Minibinder variants against a thioesterase domain-containing protein

The target was a thioesterase domain-containing protein with this sequence: MSDIASDAPETLTDEAILARFRASKRQPTGSQTLGFELLAVRQADREVEVGFAARADLLCNPMGQIQGGYVCAMLDECMSVAGMITSGMTHVVPTLEMKTSFLRPAMPGPLRGVGRVVKWGRTICFMEGELYDAEGRLLAKSTGTAIPTPFANFKKA

The starting design, a minibinder of 67 residues, was the first baseline: NPNLAFIKLSREELREAEKNGGIYLVMFALFRLAADPSVSPEDRARAQELYDIVSDPDAFEEYVAQQ

This is the structural model for those sequences.
């Protein structure tokens, strides 16, 4: 251990971030709609894993497939959470643009997403997302860009 | 530290933040402040206290009901 560790702000560990997300009884209604749960944090890799308990009675057409717009929302959440965590929990990362490749039909039930920051630029953040079914098959993948915005910018009138 | 404004929000401002969806940013900022050693111990403790309130809708409702 050295003075380097004592000089840095106390950094939220992967475990601390995960515990806080899991303990919170409040989350955005969009996250609730998607059945969001944070599963893993890997700050060293700028990466998160996310679960989605995708409800058939909420997200699907009558044929039982999750609508593509909700698949995009799941991928956007994966990338956005990765961005916020990569910022050290000081920024949100409003999406500027995303592109999604739909590779397999997404069915309701437990899904697993991965979000990752590819590049944290001064103005623009570049991100990737992947969505998997319970069998580990890749359902969809996205790339995205966002404008990292400090939390403090949103306290103004 | 510009996030210190978040521990000074009034109950009325917190109610407004819940109505407009801004409460989630308040929650995240409080979480970060509580973990920031560059913030005084007193301010970190206040941030943690408010975080525990904001992150729990029942606790939040009780808190903002006190005028």
């Amino acid at each position: 251990m050295s003075d380097i560790a004592s000089d840095a702000p106390e950094t939220l560990t992967d475990e601390a971030i995960l515990a806080r997300f899991r303990a919170s009884k409040r989350q955005p209604t969009g996250s609730q709609t998607l059945g969001f749960e944070l599963l893993a944090v890997r700050q060293a890799d700028r990466e998160v894993e996310v679960g989605f308990a995708a409800r058939a009675d909420l997200l699907c057409n009558p044929m039982g497939q999750i609508q593509g717009g909700y698949v995009c929302a799941m991928l956007d959440e994966c990338m956005s959470v990765a961005g916020m965590i990569t910022s050290g929990m000081t920024h949100v990362v409003p999406t500027l643009e995303m592109k999604t490749s739909f590779l397999r039909p997404a069915m309701p039930g437990p899904l697993r997403g991965v979000g990752r920051v590819v590049k944290w630029g001064r103005t623009i953040c570049f991100m990737e997302g992947e969505l998997y079914d319970a069998e580990g098959r890749l359902l969809a993948k996205s790339t995205g860009t966002a404008i990292p915005t400090p939390f403090a910018n949103f306290k103004k009138a | 530290n510009p996030n210190l404004a978040f521990i000074k929000l009034s109950r009325e401002e917190l109610r407004e933040a819940e109505k407009n969806g801004g409460i989630y940013l308040v929650m995240f900022a409080l979480f970060r402040l509580a973990a920031d050693p560059s913030v005084s111990p007193e301010d970190r403790a206040r941030a943690q206290e408010l975080y525990d309130i904001v992150s729990d809708p029942d606790a939040f409702e009780e808190y903002v009901a006190q005028q």

All structures and changes in binding described here came from computation, not from experiment.

1. The first candidate had arginine in place of Pro37, a binder loop residue that rested against the target's Pro9 and Glu10. Predicted affinity was essentially unchanged, and proline stayed. The arginine traded those contacts for a hydrogen bond to the backbone of target Ser6, apparently an even exchange.

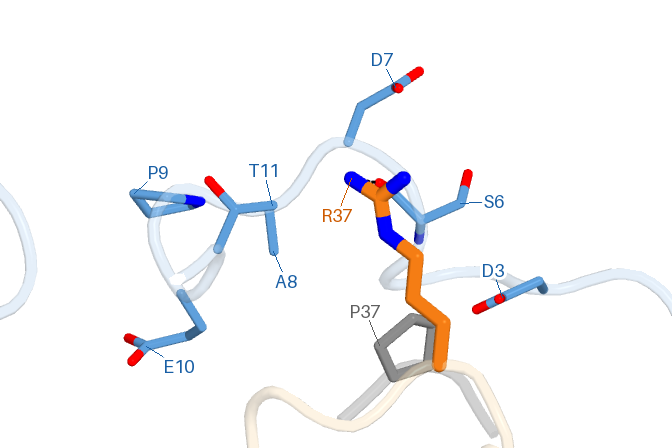
Arginine in place of Pro37 near target Ser6, Pro9 and Glu10, with the old side chain gray, the new one orange and target residues blue. In every panel, a dashed line is a polar contact in that particular model; some don't hold up in repeat predictions, and the text doesn't count them.

2. Next came tryptophan in place of Pro37, at the same spot beside target Pro9 and Glu10. This candidate scored level with the baseline and was set aside. The large ring lay against the target's Ala8 and Pro9, and the residue hydrogen-bonded to the Pro9 backbone, suggesting that this stretch accepted quite different partners without much preference.

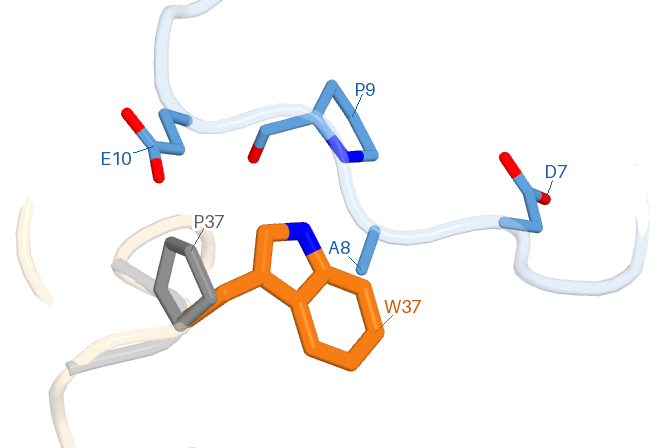
Tryptophan in place of Pro37, with target Ala8, Pro9 and Glu10.

3. In the binder's third helix, serine went in place of Arg32, which had hydrogen-bonded to the backbone of target Gly88 and leaned on Met89 and Thr90. The predicted effect was neutral, so arginine remained. Serine touched Met89 and hydrogen-bonded to its backbone, perhaps making up for the bond it gave away. Elsewhere, binder Ser55 lost contact with target Ser24.

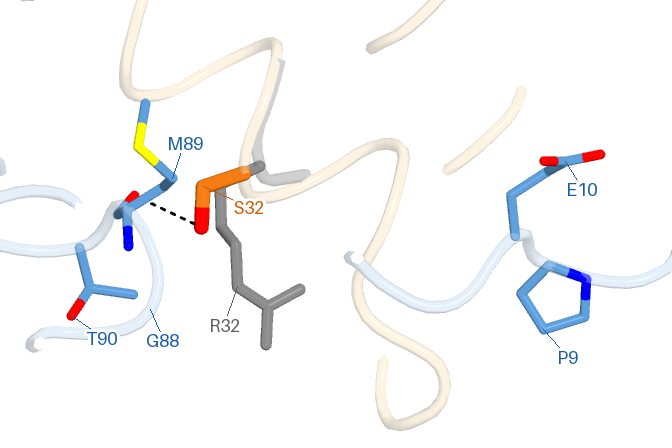
Serine in place of Arg32, with target Gly88, Met89 and Thr90.

4. Binder Asp56, in a loop, lay against target Lys25 and formed a salt bridge with it. With glutamate in place of Asp56, predicted binding was about as strong as before, and the baseline stood. Both interactions survived, probably because the negative charge did, although binder Ser55 lost its contact with target Ser24 and its backbone hydrogen bond with target Arg26.

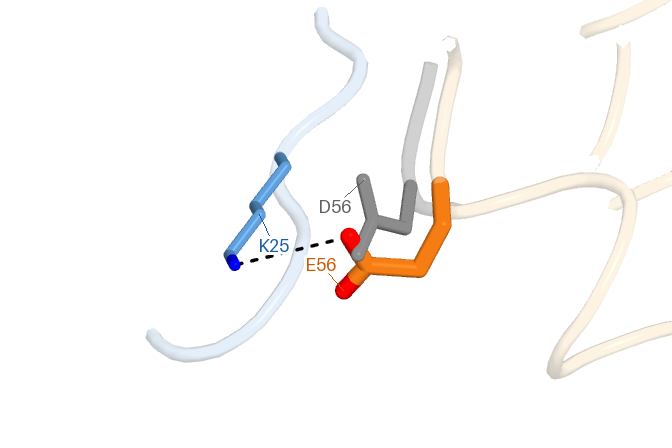
Glutamate in place of Asp56, beside target Lys25.

5. Another candidate put phenylalanine in place of Arg32, the binder's link to the target loop of Gly88, Met89 and Thr90. Predicted affinity decreased, and the swap was dropped. The ring touched all three residues but made no hydrogen bond. Since arginine and serine both bonded to this loop's backbone, that polar link may have mattered. The binder's Pro2, Ala29 and Pro37 also lost contact with target Ala152, Phe151 and Pro9, respectively.

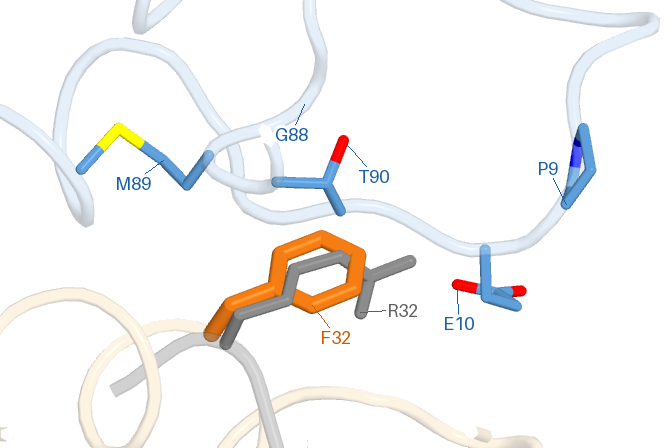
Phenylalanine in place of Arg32, with target Gly88, Met89 and Thr90.

6. Two swaps in the third helix came together: histidine in place of Tyr24 and leucine in place of Phe31. The tyrosine had lain along target Arg26, Gln27 and Pro28, hydrogen-bonding to the Gln27 backbone, while the phenylalanine had met target Leu12, Ile17, Arg20 and Met89. The pair scored about the same as the baseline and was not kept. Histidine retained the packing without the hydrogen bond, and leucine reached only Leu12 and Arg20. The lost contacts seemed dispensable, though opposing effects could have cancelled.

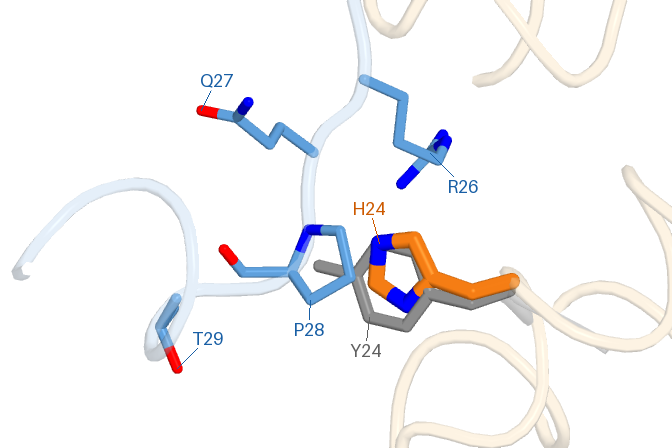
Histidine in place of Tyr24, with target Arg26, Gln27 and Pro28.

7. Histidine in place of Tyr24, the neighbour of target Arg26 through Pro28, was then paired with methionine in place of Leu25, which had sat against target Phe151 and Phe154. Predicted affinity held steady, and neither swap was carried forward. Histidine again lacked the hydrogen bond, while methionine kept both aromatic partners and added target Val92. A flexible hydrophobic chain appeared acceptable there, although its own effect was not isolated.

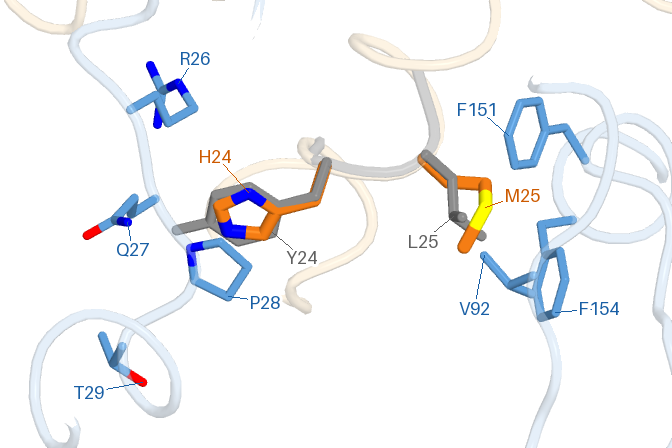
Histidine in place of Tyr24 and methionine in place of Leu25, with target Arg26, Pro28, Val92, Phe151 and Phe154.

8. In the fifth helix, histidine went in place of Phe60, which only grazed target Arg26. There was no appreciable predicted effect, and phenylalanine stayed. Histidine made equally little contact, so the position probably contributed little to the interface. Binder Ser55 again parted from target Ser24.

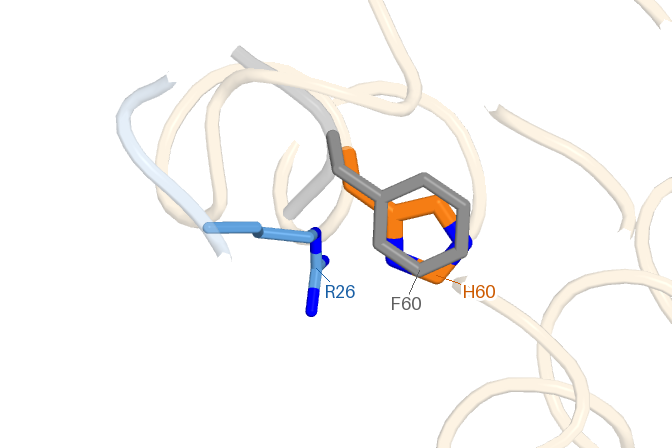
Histidine in place of Phe60, near target Arg26.

9. The next swap was aspartate in place of Leu25, the third-helix residue facing target Phe151 and Phe154. Predicted binding was far weaker, and the candidate was discarded. It could not be placed reliably on the target, so its contacts were unknown. A likely reason was the cost of stripping water from a charged carboxylate to set it against nonpolar rings.

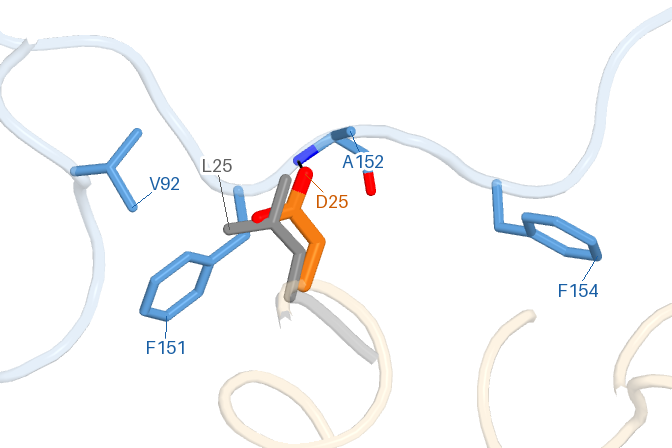
Aspartate in place of Leu25, with target Val92, Phe151 and Phe154.

10. At the same contact with target Phe151 and Phe154, isoleucine went in place of Leu25. Predicted affinity increased, and this candidate became the baseline. Isoleucine held both rings and also reached target Val92. Methionine had reached Val92 too, in a pair that brought no gain, so the advantage may have come from the fit of the stiffer, branched side chain more than from that contact alone.

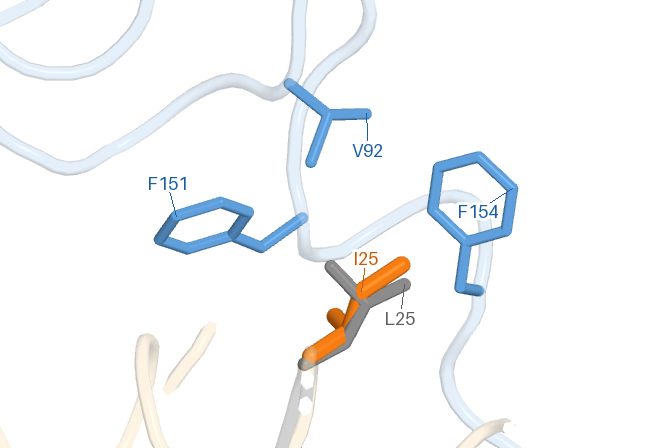
Isoleucine in place of Leu25, with target Val92, Phe151 and Phe154.

11. Nearby in the third helix, aspartate went in place of Ile23, which had rested on target Arg26. The candidate scored below the baseline, so isoleucine was retained. Aspartate formed a salt bridge with Arg26, while binder Met27 lost contact with that arginine and binder Phe60 gained it. Arg26 had a charged partner from the start in binder Glu18, and another was perhaps worth less than nonpolar packing along its side chain.

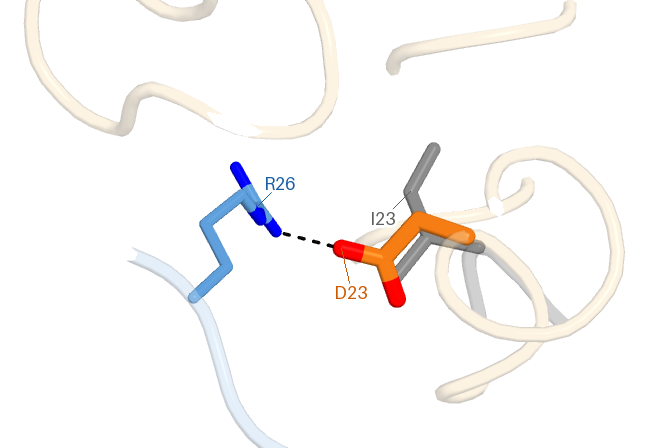
Aspartate in place of Ile23, beside target Arg26.

12. The second helix received serine in place of Asn20, a residue with no consistent contact with the target. Predicted binding was much the same, and the swap was left behind. Serine found no lasting partner either, which probably explained the result. A hydrogen bond from binder Tyr51 to the backbone of target Arg20 disappeared without evident cost.

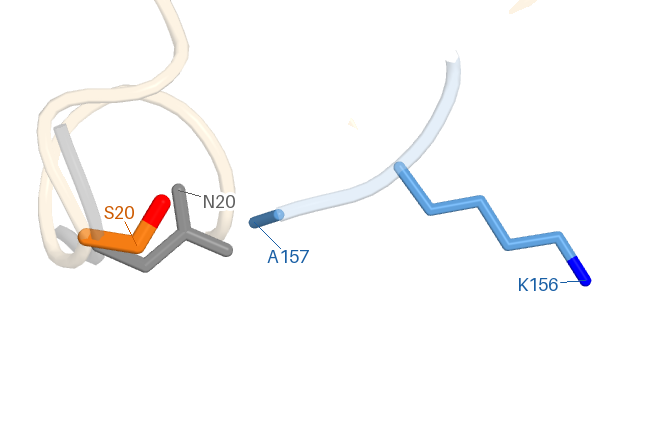
Serine in place of Asn20, with target Lys156 and Ala157.

13. Aspartate then went in place of Tyr24, whose contacts spanned target Arg26, Gln27 and Pro28 and included the hydrogen bond to the Gln27 backbone. The predicted effect was positive, and Asp24 joined Ile25 in the baseline. Aspartate touched only Pro28, so the contacts did not explain the gain. Its charge might have suited the nearby target Lys25 and Arg26, but it formed no salt bridge.

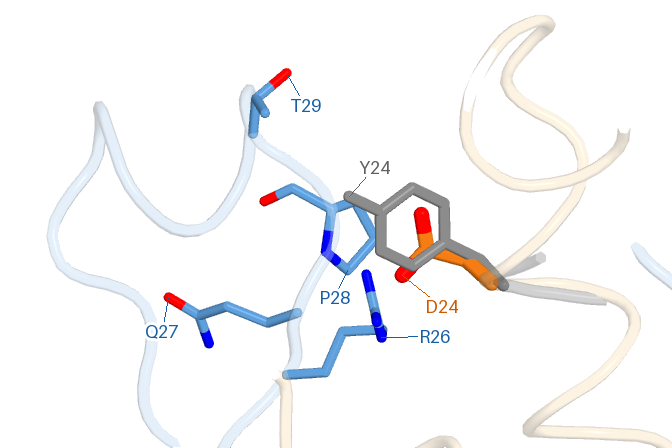
Aspartate in place of Tyr24, with target Arg26, Gln27 and Pro28.

14. Another candidate carried valine in place of Phe31, whose ring sat among target Leu12, Ile17, Arg20 and Met89. Predicted affinity decreased sharply, and the baseline stood. No dependable arrangement of the complex emerged. Because leucine had been tolerated here in a pair, valine was plausibly too short to fill the space, and it is also less favorable in a helix.

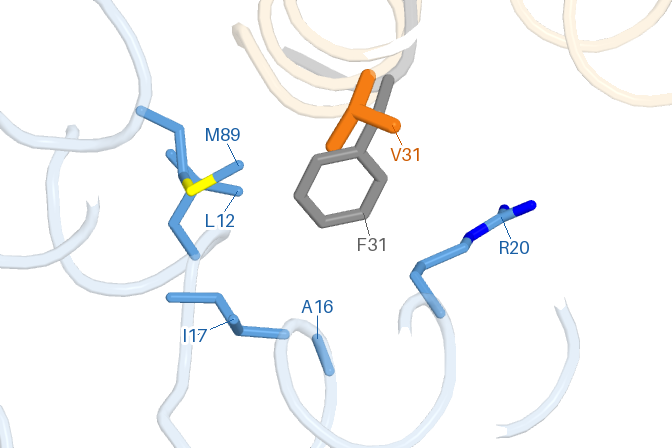
Valine in place of Phe31, overlaid on the earlier design's pose, with target Leu12, Ile17, Arg20 and Met89.

15. Leucine in place of Phe31 was combined with tryptophan in place of Tyr51. The phenylalanine had touched target Leu12, Ile17, Arg20 and Met89, and the tyrosine, in the fourth helix, had leaned on Arg20. This candidate scored above the baseline, and both swaps were kept. Leucine preserved its position's contacts except Ile17, while tryptophan extended across target Arg20, Ala23 and Ser24. Binder Asn3 also gained a hydrogen bond to the backbone of target Ala152. Broader coverage of the target helix may have helped, but neither swap was tested alone.

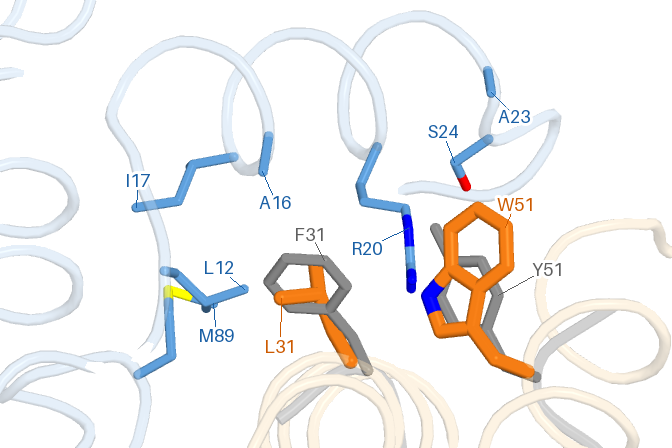
Leucine in place of Phe31 and tryptophan in place of Tyr51, with target Leu12, Arg20, Ala23, Ser24 and Met89.

16. In the first helix, methionine went in place of Asn3, the residue hydrogen-bonded to the backbone of target Ala152. Predicted binding was stronger, and the swap was adopted. Methionine gave up that bond and settled against target Thr90. Nonpolar contact there may have been worth more than a hydrogen bond that water could also supply.

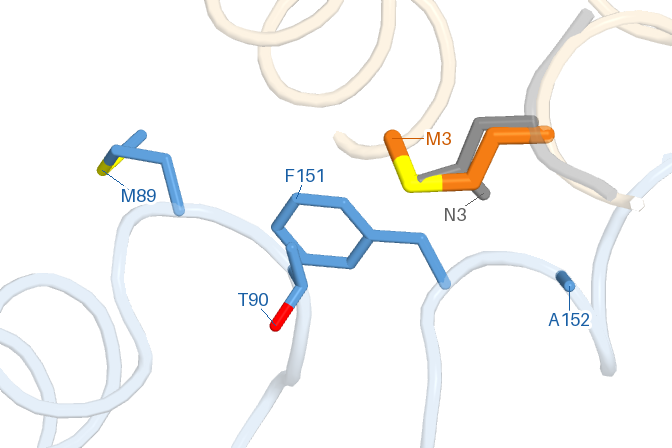
Methionine in place of Asn3, with target Thr90 and Ala152.

That candidate was the best overall. It carried Met3, Asp24, Ile25, Leu31 and Trp51, its interface was modelled with confidence, and its predicted binding was far stronger than that of the starting design. Its sequence was: NPMLAFIKLSREELREAEKNGGIDIVMFALLRLAADPSVSPEDRARAQELWDIVSDPDAFEEYVAQQ

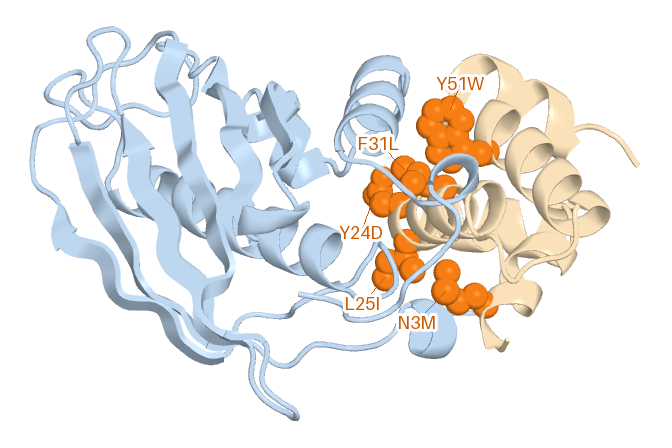
The whole final complex, with the target pale blue, the binder pale orange and the side chains that differ from the start as orange spheres.

Taken together, the predictions favored a hydrophobic face centred on the binder's third helix. Isoleucine at position 25 met target Val92, Phe151 and Phe154, and a residue as large as leucine or phenylalanine at 31 met target Arg20 and Met89. Binder Phe6 and Phe28, never varied, also lay against target Phe151. Around this core, the favored design had methionine at 3 against target Thr90, a nonpolar residue at 23 against target Arg26, aspartate at 24 by target Pro28 and, together with Leu31, a broad aromatic ring at 51.

On the polar side, the predictions favored a residue at 32 able to hydrogen-bond to the target backbone at Gly88 or Met89, and accepted either acidic residue at 56 opposite target Lys25. The modelled interface also kept binder Glu18 paired with target Arg26, binder Gln48 with target Arg20, and backbone hydrogen bonds from binder Val54 and Ser55 to the target loop at Lys25 and Arg26. Binder positions 20, 37 and 60 were indifferent to the swaps tried. The choices predicted to be worth avoiding were aspartate at 25 and valine at 31 above all, followed by aspartate at 23 and phenylalanine at 32.